Engineer: The target is a DUF4442 domain-containing protein from Bacteroidota.

Target sequence: MLNKLPAAFFAGLRIEFFNETKAAVAVKQKWFNKNPFGSVYFAVLTMAAEMSTGVLCMANIYKRNPAVSMLVIKTEAVFYKKATGKILFTCLNGTAITALIDDAIATGEGRTIACQSTGRNEAGEIVAEIYCTWSFKVKTIKQ

Starting minibinder: SSLFSNGFSSEELKEMADEMAEQAEETAEELLERLREGGDDEEEAALVMSQVEFMIAMAEALRELA

Folding the sequences together gives this model.
């Protein structure tokens, strides 16, 4: 009943940057120092990756006319290395997302796209690749 | 396009982030209303609730930029 707050603060996620082509979300170092390999570990990494794709999608539908809605419909993850320290998840799919939304608006048909977010540690090593499939629908005219 | 080649000031980016946070919060409210209306089975309701939680987390993160 009371979860107005908490996942981003609890998970220690921070949006580092975004524009129309890319976005990045960091997971704070001290979270991993306190809870390495706990059940929250994989959920935190996955949420950071999803947020990097979601922020980029939101930036690409921002102020579109007609309005476009977005929902995540699938998430798939591959973990390569133990995540330690600060992890940065970056999504670079902005140009493809823009083209897909332009097409959805032009046709009036819903579209989906799989967005890739890559998590790297401070040494630049890939620790995870996470794929989030977003569904876009053009909102009905007249509200 | 040409709008992005002109760039946004840091104040314009903060305003954009704040408005996107409002949109994420509105989405969470719509999903909560869907849950209150019923009609979803247990598995569907759990997925809708996870998207509510995700949208709230995203709004919080966007507000930190604003």
């Amino acid at each position: 009943m009371l979860n107005k707050l908490p996942a981003a603060f609890f998970a220690g996620l921070r949006i580092e940057f975004f524009n129309e082509t890319k976005a990045a979300v960091a997971v704070k170092q001290k979270w991993f120092n306190k809870n390495p390999f706990g059940s929250v570990y994989f959920a935190v990494l996955t949420m950071a990756a999803e947020m990097s794709t979601g922020v980029l999608c939101m930036a690409n539908i921002y102020k579109r006319n007609p309005a476009v809605s977005m929902l995540v419909i699938k998430t798939e993850a591959v973990f390569y290395k133990k995540a330690t320290g600060k992890i940065l998840f970056t999504c670079l799919n902005g140009t493809a997302i823009t083209a897909l939304i332009d097409d959805a608006i032009a046709t009036g048909e819903g579209r989906t796209i799989a967005c890739q977010s890559t998590g790297r540690n401070e040494a630049g090593e890939i620790v995870a690749e996470i794929y989030c499939t977003w569904s876009f629908k053009v909102k009905t005219i007249k509200q | 396009s040409s709008l992005f080649s002109n760039g946004f000031s840091s104040e314009e980016l903060k305003e954009m982030a704040d408005e996107m946070a409002e949109q994420a919060e509105e989405t969470a409210e719509e999903l909560l209303e869907r849950l209150r209306e019923g009609g979803d089975d247990e598995e569907e309701a759990a997925l809708v609730m996870s998207q509510v939680e995700f949208m709230i987390a995203m709004a919080e993160a966007l507000r930190e930029l604003a």

Analyst: Every structure and binding outcome here comes from computation, not measurement.

Engineer: The first round gives the binder tryptophan in place of Met16, tyrosine in place of Met58 and methionine in place of Glu60. What happens?

Analyst: A large predicted loss, with no reliable placement on the target. Binder Met16, in helix 2, lay against target Phe18, Ala59 and Tyr62, and binder Met58, in helix 3, against target Gly54, Val55 and Met58. Rigid rings may not fit where flexible methionines did.

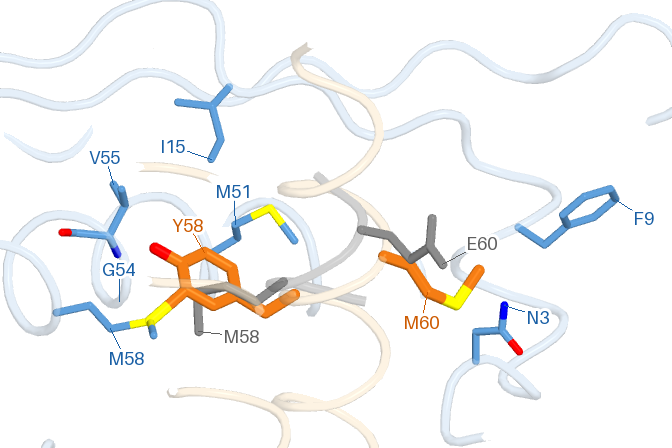
Tyrosine in place of Met58 and methionine in place of Glu60, near target Phe9 and Val55, with old side chains gray, new ones orange and target residues blue. Dashes in these pictures mark polar contacts in a single prediction; the text follows the consensus of the predictions, so the two can differ.

Engineer: What about phenylalanine in place of both Met16 and Ala24, with histidine in place of Phe54?

Analyst: That ranks worse. Both new phenylalanines find hydrophobic partners, but the binder shifts. In helix 3, His54 hydrogen-bonds to target Glu50 while giving up target Met51 and Trp134, possibly a poor trade.

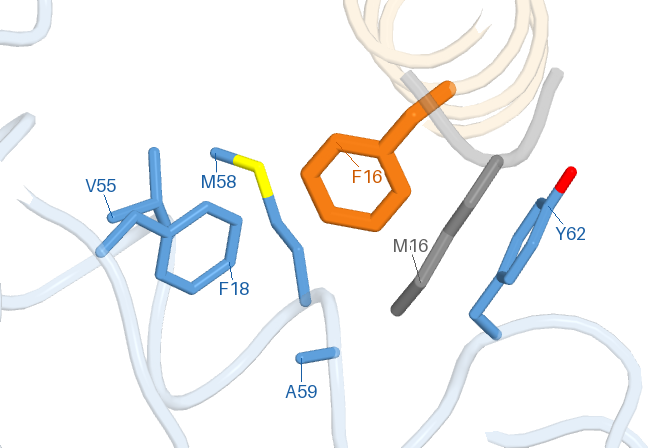
Phenylalanine in place of Met16, beside target Phe18, Ala59 and Tyr62.

Engineer: Aspartate in place of Glu19, glutamate in place of Met20 and lysine in place of Ala24, all in helix 2?

Analyst: Predicted binding is greatly reduced. The shorter Asp19 loses the hydrogen bond to target Tyr62 and salt bridge to target Lys63. Glu20 puts charge against target Met58 and Met70, which probably suits those nonpolar side chains badly.

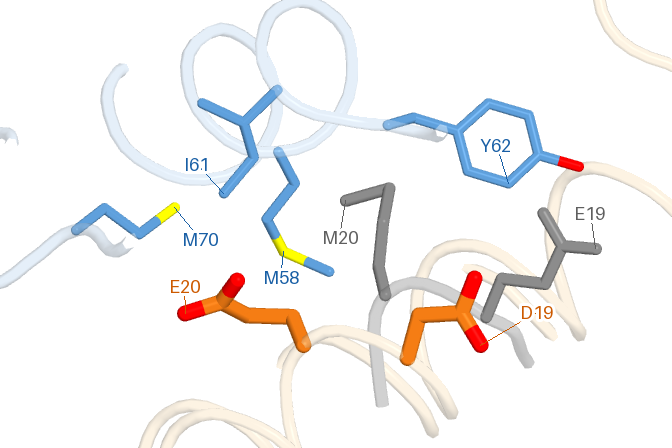
Glutamate in place of Met20 and aspartate in place of Glu19, near target Met58 and Tyr62, with the old binder overlaid on the new pose.

Engineer: Lysine in place of both Gln23 and Glu64, and tyrosine in place of Phe54?

Analyst: Predicted binding is essentially unchanged. Tyr54 stays beside target Glu50 and reaches target Phe10 and Met47, while Lys23 hydrogen-bonds to target Val68's backbone. These may offset contacts lost as the binder moves.

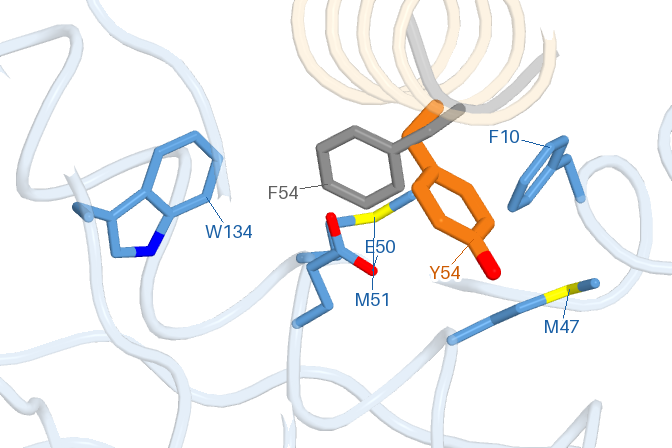
Tyrosine in place of Phe54, among target Phe10, Met47, Glu50 and Trp134.

Engineer: Aspartate in place of Gln23 and leucine in place of Gln51?

Analyst: This is predicted to bind much more weakly, although Asp23 pairs with target Lys139. Gln51, in helix 3, hydrogen-bonded to the backbone of target Val72, on a strand. Leucine's side chain cannot do that, a plausible cost.

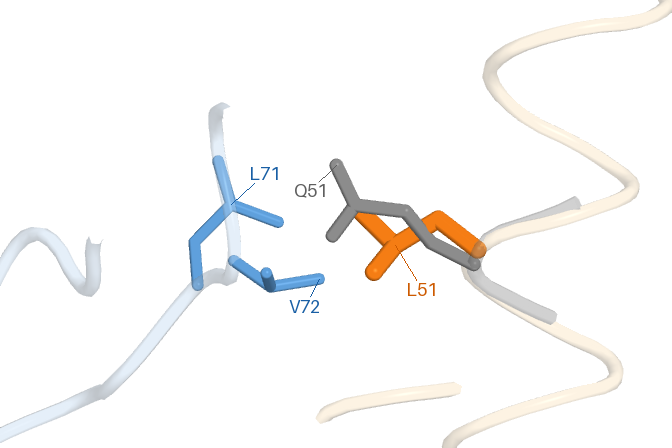
Leucine in place of Gln51, beside target Leu71 and Val72.

Engineer: Serine in place of Met16 and tyrosine in place of Ala61?

Analyst: It ranks far worse, and the complex becomes uncertain. Serine removes most of a hydrophobic side chain, while tyrosine may crowd target Ile15 and Met51, where the alanine sat.

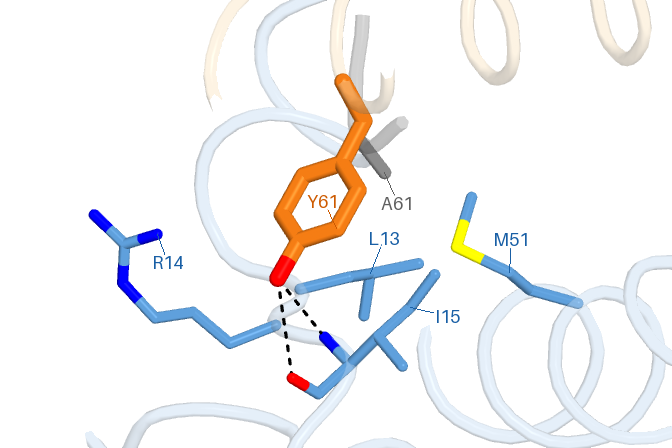
Tyrosine in place of Ala61, near target Ile15 and Met51.

Engineer: Lysine in place of Gln51, proline in place of Glu60 and arginine in place of Leu62?

Analyst: A large predicted loss, with no dependable pose to inspect. Proline could disrupt helix 3, and arginine brings charge where leucine met target Ile15 and Met58.

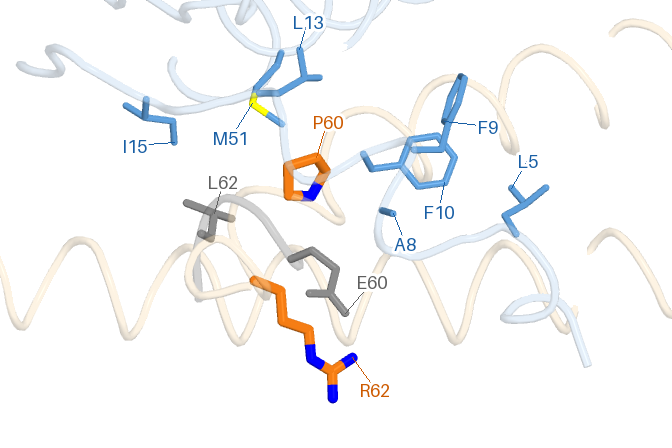
Arginine in place of Leu62 and proline in place of Glu60, near target Phe9 and Ile15.

Engineer: Leucine in place of Ala61, glutamine in place of Glu64 and methionine in place of Leu65?

Analyst: Predicted binding is improved, and this becomes the baseline. Leu61 keeps target Ile15 and Met51 and adds target Leu13. Met65 keeps target Phe18 and also reaches Ile15, while Gln64 remains peripheral. The end of helix 3 seems to fill this hydrophobic patch better, though no substitution is isolated.

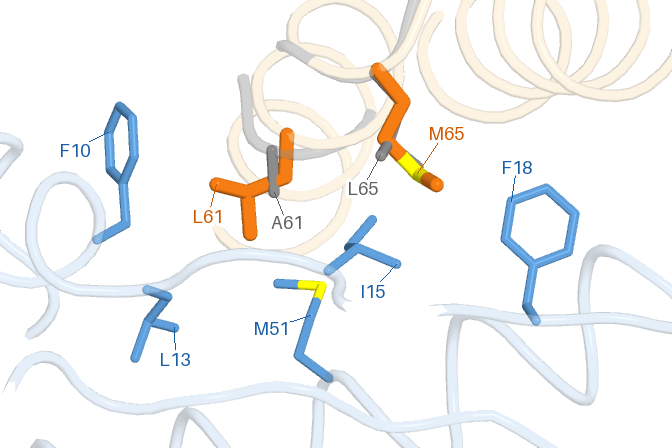
Leucine in place of Ala61 and methionine in place of Leu65, beside target Leu13, Ile15 and Phe18.

Engineer: Asparagine in place of Ser2, leucine in place of Met16 and glutamate in place of Gln23?

Analyst: That ranks far below the baseline. Position 2 stays clear of the target, but Leu16 loses target Ala59. Glu23 trades target Met58 for a salt bridge to target Lys139, which apparently does not compensate.

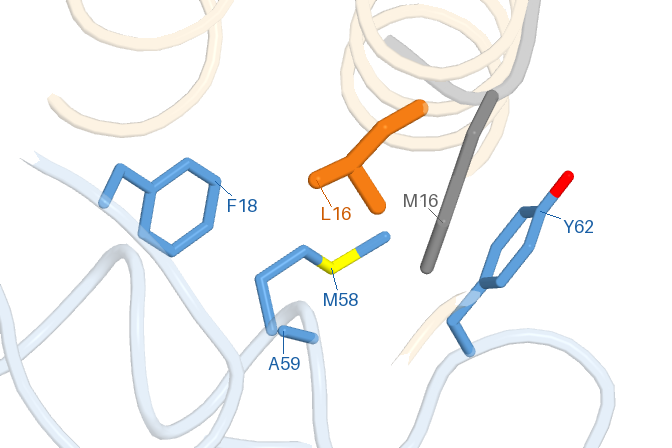
Leucine in place of Met16, near target Phe18, Ala59 and Tyr62, with the old binder overlaid on the new pose.

Engineer: Leucine in place of Ser5 and glutamate in place of Ala46?

Analyst: Binding is predicted to be weaker. Position 5, in helix 1, only grazes target Phe17 either way, and position 46 has no lasting contact. The binder shifts, but these residues' contacts do not explain why.

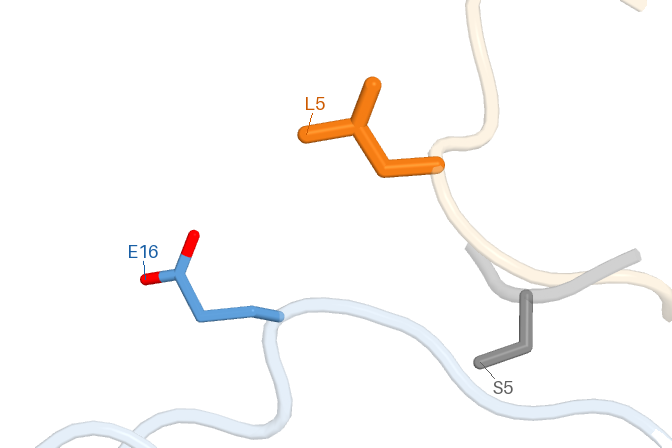
Leucine in place of Ser5, near target Glu16, with the old binder overlaid on the new pose.

Engineer: Glutamate in place of Phe8 and tryptophan in place of Met20?

Analyst: Predicted binding falls sharply. Loop residue 8 lets go of target Asn19. Trp20 keeps methionine's partners and adds target Val55, but binder Met16 loses target Phe18, so the bulk may displace neighbours.

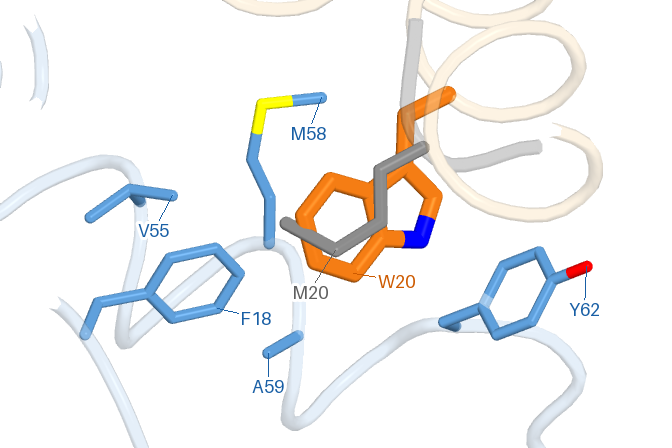
Tryptophan in place of Met20, among target Phe18, Val55, Met58 and Tyr62.

Engineer: Leucine in place of both Phe8 and Phe54?

Analyst: A large predicted loss. Leu8 moves from target Asn19 to Phe18, and Leu54 no longer reaches target Gly54. Binder Met20 also slips off target Phe18 and Ala59. This round alone cannot separate the two substitutions.

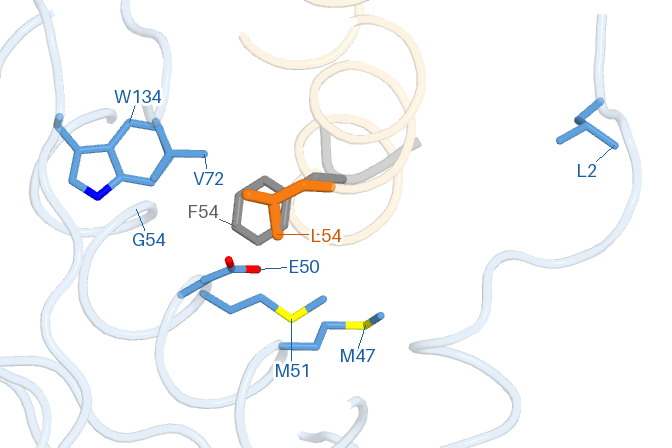
Leucine in place of Phe54, near target Glu50, Met51 and Trp134.

Engineer: And leucine in place of both Met20 and Phe54?

Analyst: It ranks level with the baseline. Leu20 settles against target Met58 and Met70, Leu54 keeps target Glu50 and Trp134, and binder Phe8 gains target Phe18. That suggests the previous loss owed more to replacing Phe8.

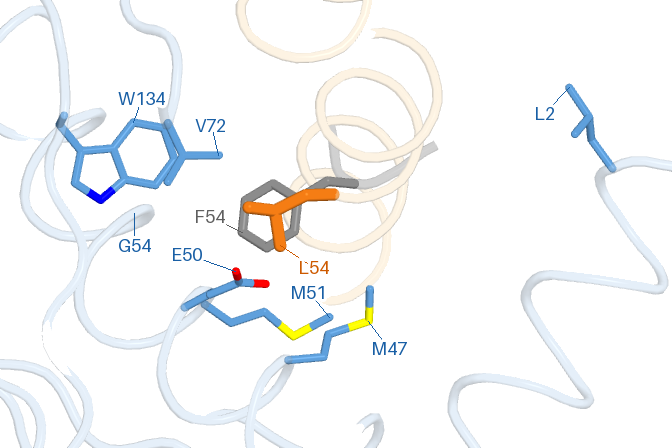
Leucine in place of Phe54, near target Glu50, Val72 and Trp134.

Engineer: Isoleucine in place of Leu3, and phenylalanine in place of both Leu13 and Met58?

Analyst: Predicted binding is much reduced. Ile3 is peripheral and both phenylalanines keep their predecessors' partners, yet binder Met20 loses target Phe18 and binder Phe54 loses target Gly54. The rings may prop the surfaces apart.

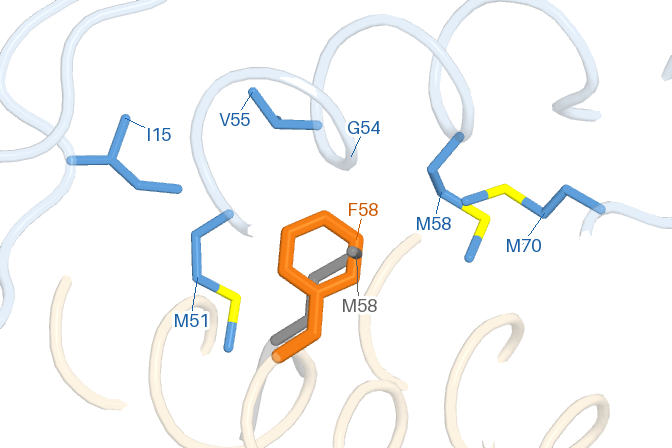
Phenylalanine in place of Met58, against target Met51, Gly54 and Val55.

Engineer: Glutamate in place of Ser5 and isoleucine in place of Glu19?

Analyst: No appreciable predicted change. Ile19 exchanges polar bonds to target Tyr62 and Lys63 for nonpolar contact with target Met58 and Tyr62, while Glu5 pairs with target Lys22. The original salt bridge looks replaceable.

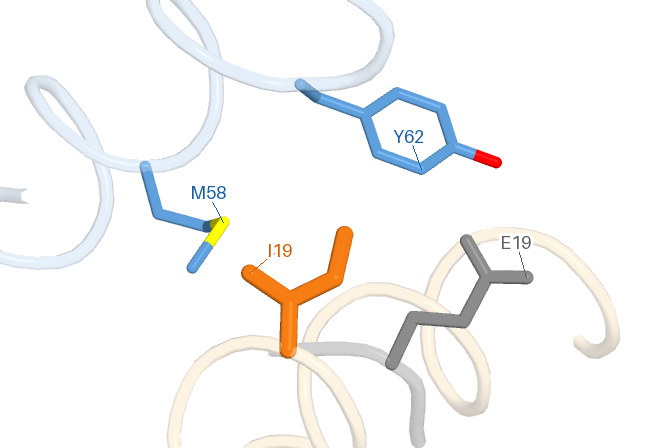
Isoleucine in place of Glu19, beside target Met58 and Tyr62, with the old binder overlaid on the new pose.

Engineer: Asparagine in place of Gln51 and alanine in place of Glu60?

Analyst: A predicted gain, giving a new baseline. Asn51 preserves the hydrogen bond to target Val72's backbone with a shorter side chain, while position 60 stays off the target. The binder resettles, bringing its Phe8 onto target Phe18 and Ala59. The shorter amide might encourage this, but alanine also favors helices and could contribute.

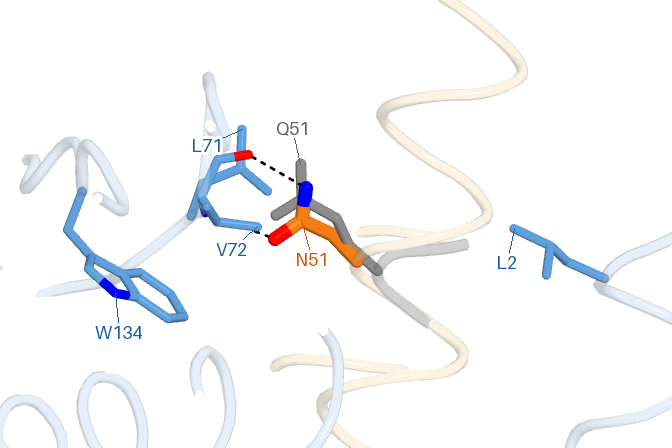
Asparagine in place of Gln51, beside target Leu71 and Val72.

Engineer: Valine in place of Phe4, glutamate in place of Ser5 and leucine in place of Phe54?

Analyst: The ranking holds about steady. Positions 4 and 5 have little contact. Leu54 gives up target Met47, Met51 and Gly54 but retains Glu50 and Trp134, again suggesting that a ring is optional here.

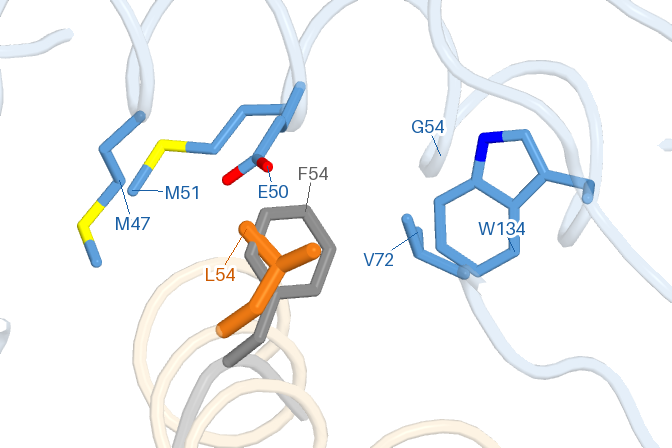
Leucine in place of Phe54, near target Met47, Glu50 and Trp134.

Engineer: Isoleucine in place of both Glu19 and Leu47, and methionine in place of Ala57?

Analyst: This is predicted to bind far more weakly. Ile47 loses target Ile73, while Met57 extends beyond target Phe10 to Met47, perhaps crowding binder Phe54, which loses that contact. Ile19 was tolerated earlier, so the helix 3 substitutions are likelier causes.

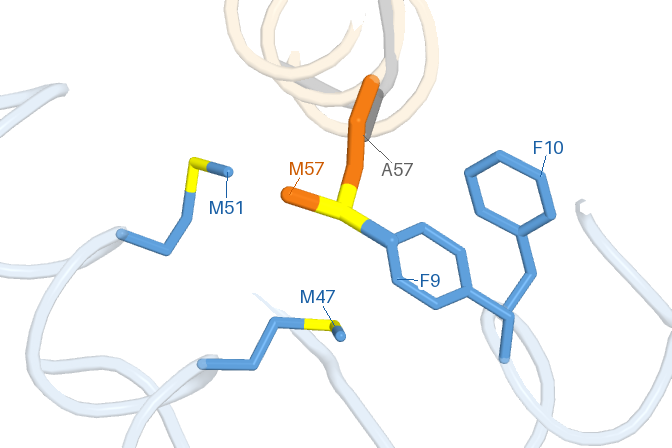
Methionine in place of Ala57, near target Phe10, Met47 and Met51.

Engineer: Tryptophan in place of Phe8 and arginine in place of Met55?

Analyst: It ranks far worse, despite new hydrogen bonds to the target backbone, from Trp8 to Phe18 and Arg55 to Met70. Binder Glu12 and Glu15 lose their packing against target Tyr62, possibly displaced by the larger ring.

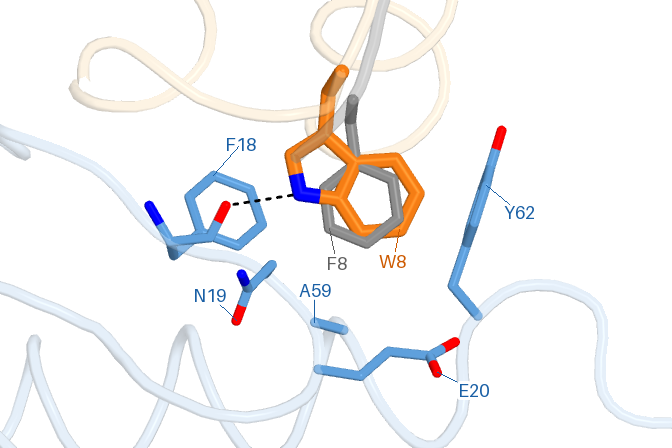
Tryptophan in place of Phe8, among target Phe18, Asn19 and Tyr62.

Engineer: Which design comes out best overall?

Analyst: The one carrying Asn51, Ala60, Leu61, Gln64 and Met65. It ranks far better than the start, with a confidently predicted interface.

Final sequence: SSLFSNGFSSEELKEMADEMAEQAEETAEELLERLREGGDDEEEAALVMSNVEFMIAMAALLRQMA

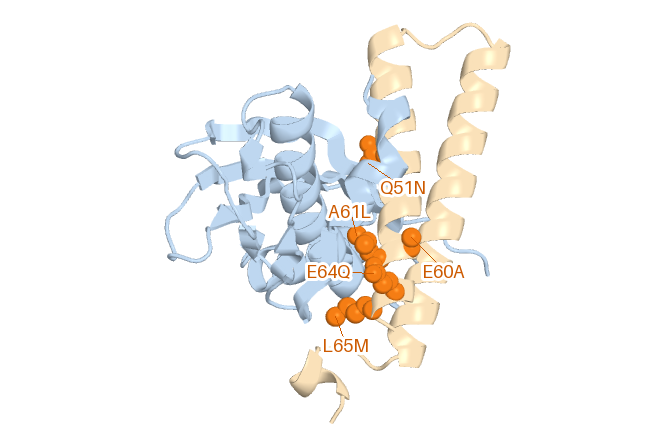
The final complex, with the target pale blue, the binder pale orange and side chains that differ from the start as orange spheres.

Engineer: What does this target want from a binder?

Analyst: The predictions favor fitted hydrophobic side chains over sheer bulk. Binder Phe8 and Met16 cover target Phe18, and binder Met58 sits on the target helix around Gly54. Leu61, Leu62 and Met65 gather around target Ile15. Position 20 accepts methionine or leucine, and position 54 phenylalanine, tyrosine or leucine. At 51, an amide bonding to target Val72's backbone is favored, with asparagine in the best design.

The predictions argue against replacing Phe8 or Met16, rings at 20, 58 or 61, acids at 20 or 23, and charge or proline along helix 3's contact face. Substitutions always came in groups, so each preference remains an inference.